The target was a SnoaL-like domain-containing protein from Actinomycetes.

Target sequence: MSDTANRIAALEARLARLEDEHAIAQLVASYGPLVDAGEADRVADLWTEDGVYDVEEFHMASRADVAAMVRSDAHQGLIGTGCSHFLGPAHVTVDGDRAVAVCESVLLVRHNGRVLPARIGANHFELVRTPDGWRTTRRTTRGLDGSPETHALLARLGSA

Starting binder: GEEVRERLKEAAREAKEKVKEVGDDLIDLLVDLLVVFIKDNMPESEEAVERMESLVDDLEDVENAEDFKELAKEKFGKKNVNGAFSALLA

Backbone model:
């Protein structure tokens, strides 16, 4: 290949990676607004059909389970009073058709006229490219409690 | 009946008073979530009310929300407590 063709190919590869990183960052960033607005199907659509959302003792084994969580009386009660599932910026690593995103989060809840920090979390996303865009195959969330396990989860910036 | 419901109401009131002394507003929310869970899943249960009353007696040992969660698990079991606080997980 000519020297110019090699340089164009390299630039196109860099652009494709940036576009993937942006799409994944947008996916992760949309969770808070959608879940806090009660958009159950749109939240669930961030996962593949058999995607997993693993939150300690609360394990969702499918897209349908995620939608059911958002529709639950427990979640609807929380958003009815007011809350924010605030996810910080995601560090994204793309490897072909697979990706990893890692971010921290804060759950803020309104209670008796006050806004309370209810939970601080580590979030690790495994994602795949699908015909309809990027989708989550597994999200692992753990409460940040100073444990080596939670530190290790945050440190997995490019691995499943 | 009415007697069980009044006991639960009184236990909840006493719990709320004691947690104010701790000064942690999150514990106040956790008490509310636990009481709602009992009403919804264990209505008219004398055993559930007795466990709530036992929890109230032990609140003096609670210094923060994590202490409260562990006490609740001791009194009601892990499954029930995870159910009661599920809104705060996902």
């Amino acid at each position: 290949m000519s020297d110019t063709a090699n340089r164009i190919a390299a630039l196109e590869a860099r652009l494709a990676r940036l576009e993937d990183e942006h799409a994944i960052a947008q996916l992760v960033a949309s969770y808070g607004p959608l879940v806090d607005a009660g958009e159950a199907d749109r939240v669930a659509d961030l996962w593949t059909e058999d995607g997993v959302y693993d939150v300690e003792e609360f394990h969702m084994a499918s897209r349908a389970d995620v939608a059911a969580m958002v529709r639950s009386d427990a979640h609807q009660g929380l958003i009815g009073t007011g809350c924010s599932h605030f996810l910080g910026p995601a560090h994204v690593t793309v490897d072909g058709d697979r990706a990893v995103a890692v971010c921290e989060s804060v759950l803020l809840v309104r209670h008796n006229g006050r806004v309370l920090p209810a939970r601080i979390g580590a979030n690790h996303f495994e994602l795949v490219r699908t015909p309809d865009g990027w989708r989550t195959t597994r999200r692992t969330t753990r409460g940040l409690d100073g444990s080596p396990e939670t530190h290790a989860l945050l440190a997995r910036l490019g691995s499943a | 009946g009415e007697e069980v419901r009044e006991r639960l109401k009184e236990a909840a009131r006493e719990a709320k008073e004691k947690v104010k002394e701790v000064g942690d507003d999150l514990i106040d929310l956790l008490v509310d979530l636990l009481v709602v869970f009992i009403k919804d899943n264990m209505p008219e249960s004398e055993e559930a009310v007795e466990r709530m009353e036992s929890l109230v007696d032990d609140l003096e040992d609670v210094e923060n929300a994590e202490d409260f969660k562990e006490l609740a698990k001791e009194k009601f079991g892990k499954k029930n407590v995870n159910g009661a606080f599920s809104a705060l997980l996902a």

Nothing was measured in a lab: every structure and outcome here was a computer prediction.

## Mutant 1

L29I, N41E, M42L and L89Y went into the starting design together, and predicted affinity was higher. In binder helix 5, Leu89 had rested against the target's Phe58, whereas the larger tyrosine lay against target residues Val55, Glu56 and Arg119. In helix 2, Ile29 gave up a backbone hydrogen bond to the target's His111 but stayed against it and also reached nearby Val109. Binder positions 41 and 42 made no steady contact, so the other two replacements were likelier contributors, though neither was tested alone. All four were carried forward as the running best.

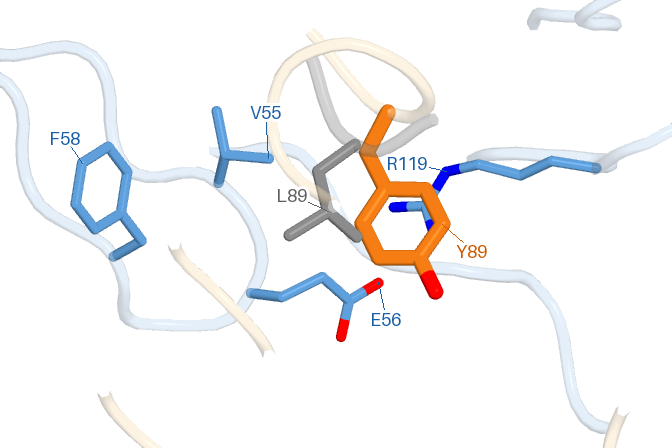
L89Y beside target residues Val55, Glu56, Phe58 and Arg119, with the old side chain gray, the new one orange and the target's residues blue. Each close-up shows one of several predicted models, with close polar atoms joined by dashes; some don't hold up in repeat predictions, and the text doesn't count them.

## Mutant 2

With I29M, L33M, Y89N and A90V, the modelled interface deteriorated sharply. Binder Met33 lost leucine's contacts with the target's Ala74 and Leu78, while Asn89 hydrogen-bonded to target Arg119 but no longer reached Glu56. The binder's Met29 and Val90 both added contacts, which apparently could not offset the packing lost elsewhere.

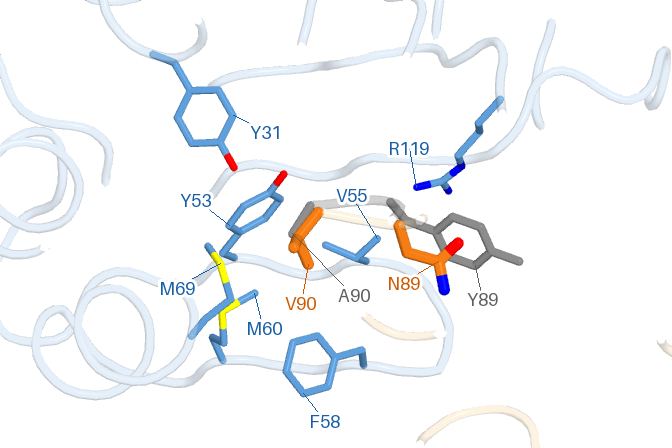
A90V and Y89N among target residues Tyr31, Tyr53, Val55, Phe58, Met69 and Arg119.

## Mutant 3

K78Y, G83W, S86M and L88N, all in helix 5, gave much lower predicted affinity. Binder Leu88 had nestled against the target's Leu78, Leu107 and Ala118, a nonpolar patch that probably suited asparagine poorly. The binder also lost Lys78's salt bridge to target Glu57 and Ser86's contact with target Phe58, which the new Trp83 only grazed. The binder shifted position as well.

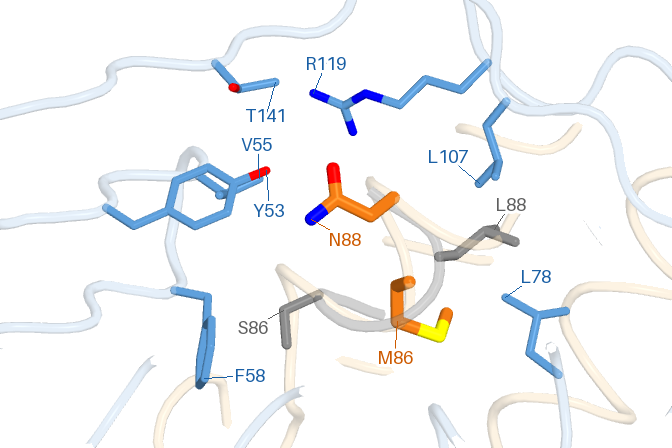
L88N and S86M with target residues Phe58, Leu78, Leu107 and Arg119.

## Mutant 4

Helix 2 received D28F, I29T, V36W and D40N, and the modelled interface deteriorated greatly. Binder positions 28 and 29 both let go of the target's His111, and Asn40 made no lasting contact. Bulky Trp36 met the target's Phe58 and Ser72 in place of its Asp73 and Ala74. The binder settled differently, perhaps to accommodate that ring.

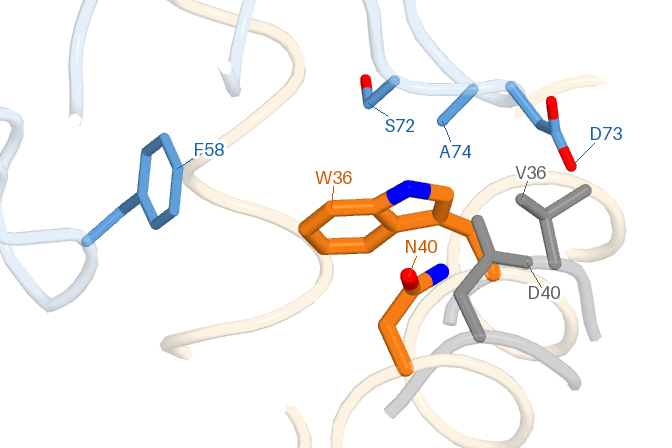
V36W and D40N near target residues Phe58, Ser72, Asp73 and Ala74.

## Mutant 5

After V36L and L88K, predicted affinity was far lower. The binder could not be placed reliably on the target, so there were no new contacts to interpret. Putting a charged lysine into leucine's nonpolar surroundings was a plausible cause, although V36L may also have contributed.

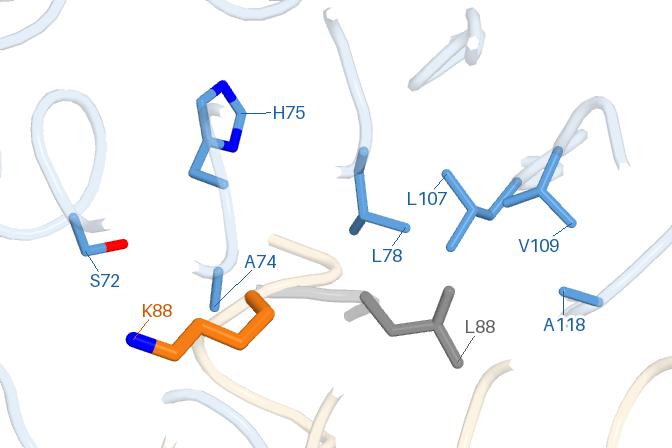
L88K overlaid on the running best's pose, with target residues Leu78, Leu107, Val109 and Ala118.

## Mutant 6

The pair L26F and N82M made the modelled interface deteriorate badly. Binder Phe26 touched the target's Ala118, just as leucine had. Met82 lay along target Glu56 and Glu57, but its side chain could not donate the hydrogen bond that asparagine had made to the Glu56 backbone. That loss may have mattered, along with binder Ala87's lost contacts to the target's His75 and His85.

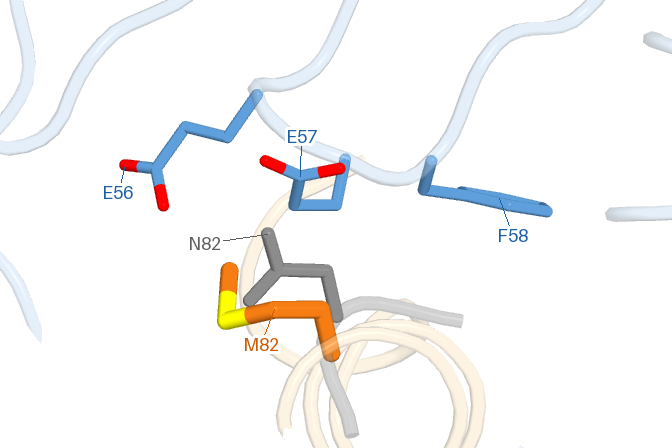
N82M next to target residues Glu56, Glu57 and Phe58.

## Mutant 7

V62A and Y89R left predicted affinity much lower. Binder position 62, in a loop, had no steady contact with the target either way. Arg89 still lay against the target's Val55 and Arg119 and even formed a salt bridge with its Glu56. However, binder Asn82 and Ala87 lost their hydrogen bonds to the target, suggesting that the new charge pair was a poor trade.

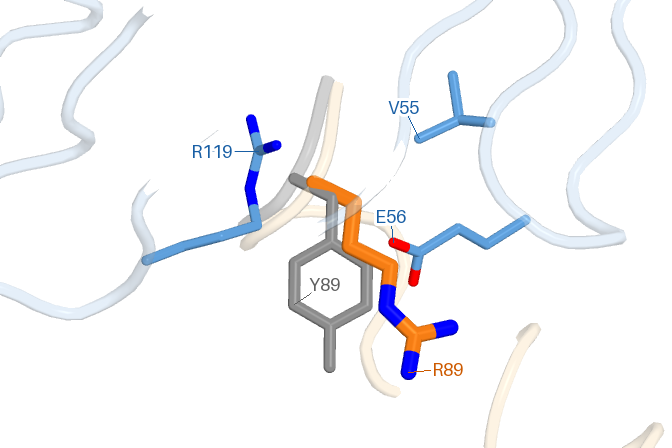
Y89R with target residues Val55, Glu56 and Arg119.

## Mutant 8

This mutant combined D28R, L33R, L88M and Y89W, and its modelled interface deteriorated severely. Binder Arg28 lacked aspartate's hydrogen bond to target His111, and Trp89 exchanged the target's Glu56 for Leu107. Arg33 and Met88 each gained a hydrogen bond, but both came away from target Leu78. New polar contacts seemingly did not make up for these losses.

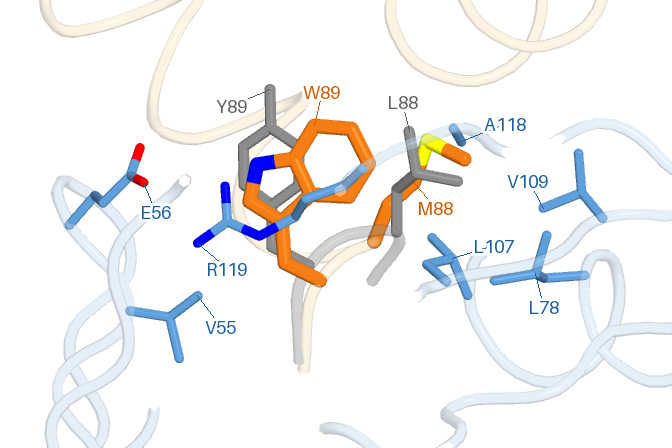
Y89W and L88M among target residues Val55, Glu56, Leu78, Leu107 and Arg119.

## Mutant 9

For D40S with L88V, predicted affinity was far lower. Serine removed a close approach between two negative charges, binder Asp40 and target Asp73, which would ordinarily be welcome. But the shorter Val88, while still touching the target's Leu78, no longer reached its Leu107 or Ala118. The likely lesson was that position 88 needed length as well as nonpolar character.

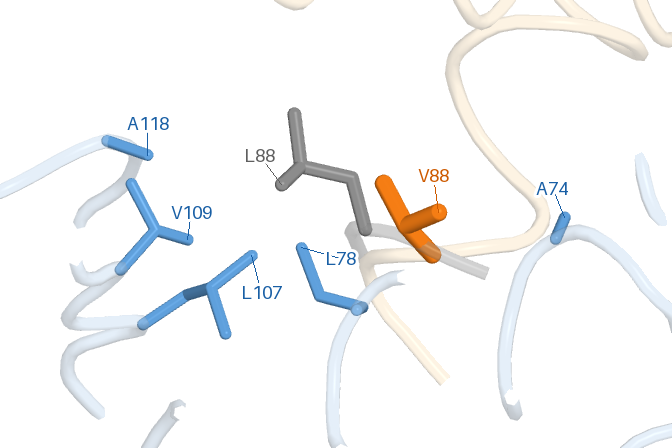
L88V beside target residues Ala74, Leu78, Leu107 and Ala118.

## Mutant 10

D28Y, S86A, A87F and A90V came next, and the modelled interface deteriorated steeply. The binder's larger Phe87 and Val90 each touched more target residues, including Phe58. Meanwhile, Tyr28 lost the hydrogen bond to target His111, and binder Leu88 slipped off target Leu78. Extra bulk near the binder's C-terminus may have disturbed neighboring contacts.

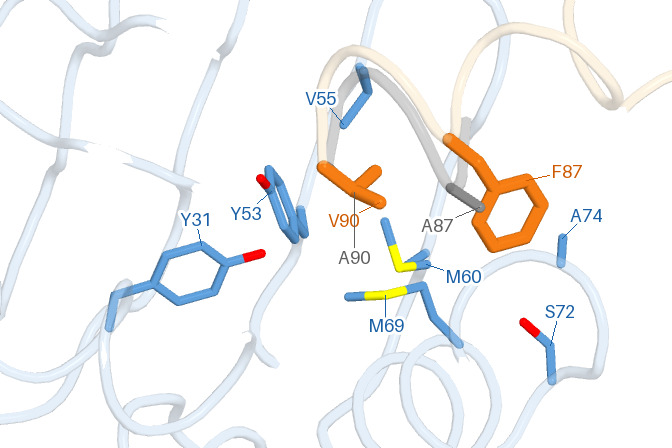
A90V and A87F with target residues Tyr31, Tyr53, Val55, Met69 and Ala74.

## Mutant 11

Introducing L26A and K78R resulted in much lower predicted affinity. Binder Ala26 fell short of the target's Ala118, which leucine had touched. Arg78 kept lysine's positive charge but lost its salt bridge to target Glu57, so charge alone did not secure that pairing. Either loss could have explained the result.

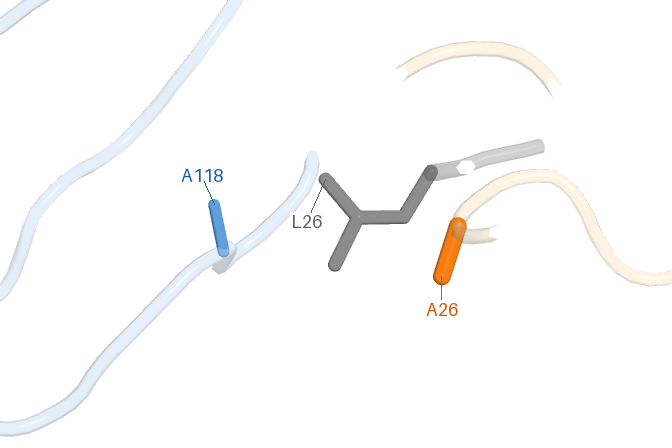
L26A opposite the target's Ala118.

## Mutant 12

With V36I and K69I, the modelled interface improved. Binder Val36 had touched the target's Asp73 and Ala74, whereas isoleucine touched only Ala74. Position 69, in binder helix 4, made no steady contact before or after. Elsewhere, binder Leu88 gained a backbone hydrogen bond to target His85, Asn82 settled against target Glu56, and Asp40 stopped pressing on target Asp73. A subtle adjustment of fit may have been responsible, but neither replacement could be credited alone. Both were kept in the new running best.

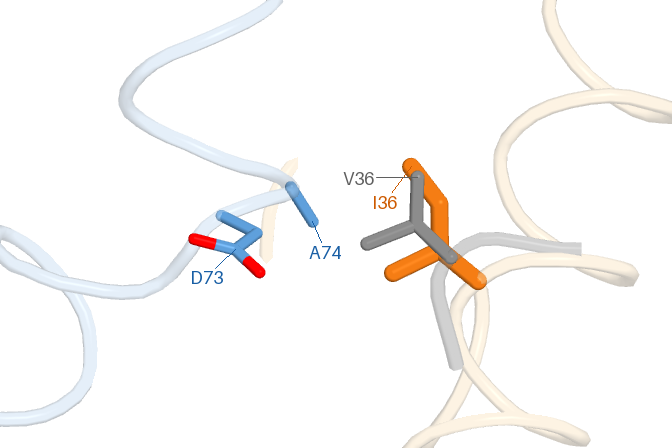
V36I next to target residues Asp73 and Ala74.

## Mutant 13

L26I and L88H gave far lower predicted affinity than the new running best. Binder Ile26 kept the target's Ala118 and added its Leu116, while His88 preserved leucine's contacts with target Leu78, Leu107 and His85. Only binder Asn82's packing against target Glu56 disappeared, so the contacts explained little. Burying a polar ring among leucines may have been costly.

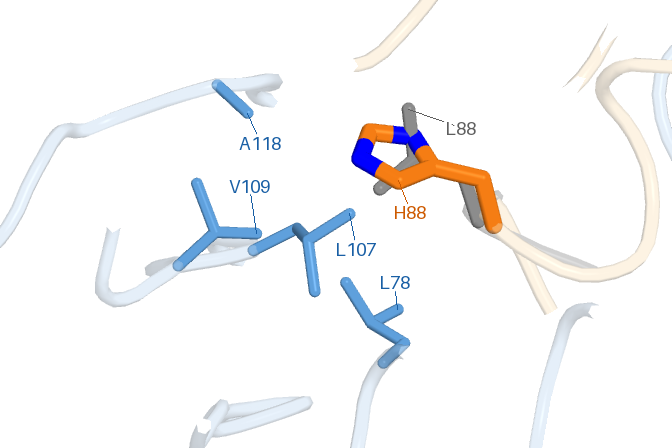
L88H among target residues Leu78, Leu107, Val109 and Ala118.

## Mutant 14

Under D28S and I36L, the modelled interface deteriorated greatly. Binder Ser28 merely brushed the target's His111, where aspartate had made a hydrogen bond. Leu36 touched both Asp73 and Ala74 on the target, while binder Asn82 and Tyr89 lost their hold on target Glu56. Leucine at 36 had also appeared in mutant 5, but a second replacement obscured its role each time.

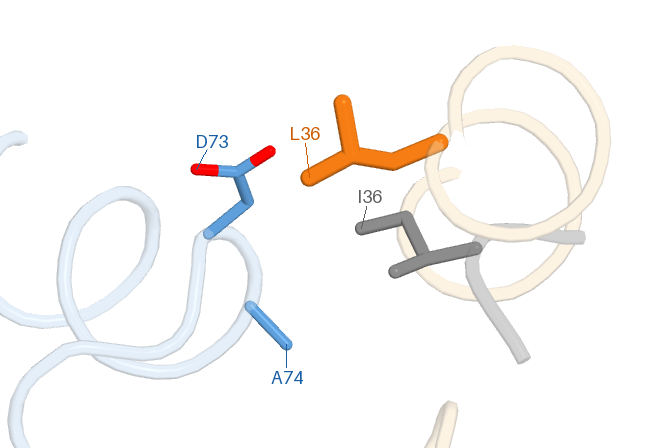
I36L beside target residues Asp73 and Ala74.

## Mutant 15

A87D and A90E added two acidic side chains, and predicted affinity was much lower. Both kept alanine's contacts and gained hydrogen bonds, binder Asp87 to the backbone of target His75 and Glu90 to target His75 and His85. Binder Leu88, however, lost its backbone bond to that same His85. Stripping water from two carboxylates may have cost more than the new bonds returned.

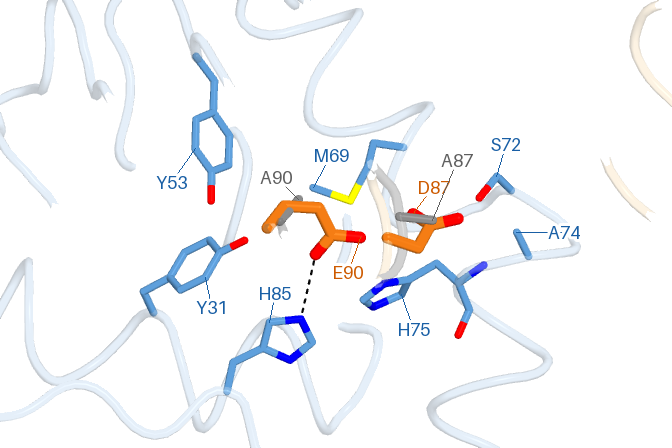
A90E and A87D with target residues Tyr31, Tyr53, Met69, Ala74, His75 and His85.

## What the predictions favored

The overall best was mutant 12, which carried L29I, V36I, N41E, M42L, K69I and L89Y. Its interface was modelled with confidence, and its predicted affinity was far higher than the starting design's.

Final binder: GEEVRERLKEAAREAKEKVKEVGDDLIDILVDLLVIFIKDELPESEEAVERMESLVDDLEDVENAEDFIELAKEKFGKKNVNGAFSALYA

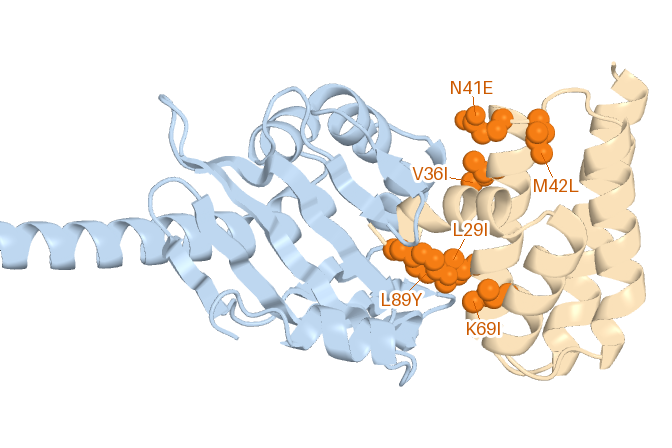
The whole final complex, with the target pale blue, the binder pale orange and side chains that differ from the start as orange spheres.

Two binder helices carried the interface, and because replacements always came in groups, the preferences at each position remained inferences. Along helix 2, the predictions favored aliphatic side chains: Leu26 on target Ala118, Ile29 on target Val109 and His111, and Leu33 and Ile36 on target Ala74. Beside them, the binder's acidic Asp25 and Asp28 paired with the target's Arg114 and His111, respectively.

Along helix 5, they favored Lys78 for its salt bridge to target Glu57, Asn82 as a hydrogen bond donor to the target's Glu56 backbone, and Tyr89's ring across target Val55, Glu56 and Arg119. Binder Leu88 suited the target's Leu78 and Leu107, and every mutant that replaced it had much lower predicted affinity. Small alanines were favored at binder positions 87 and 90, the latter reaching the target's Tyr31 and Tyr53 through backbone hydrogen bonds.

The predictions argued against adding charge or bulk at those alanines, putting polar or shorter side chains at position 88, and giving up established contacts for a new hydrogen bond or salt bridge.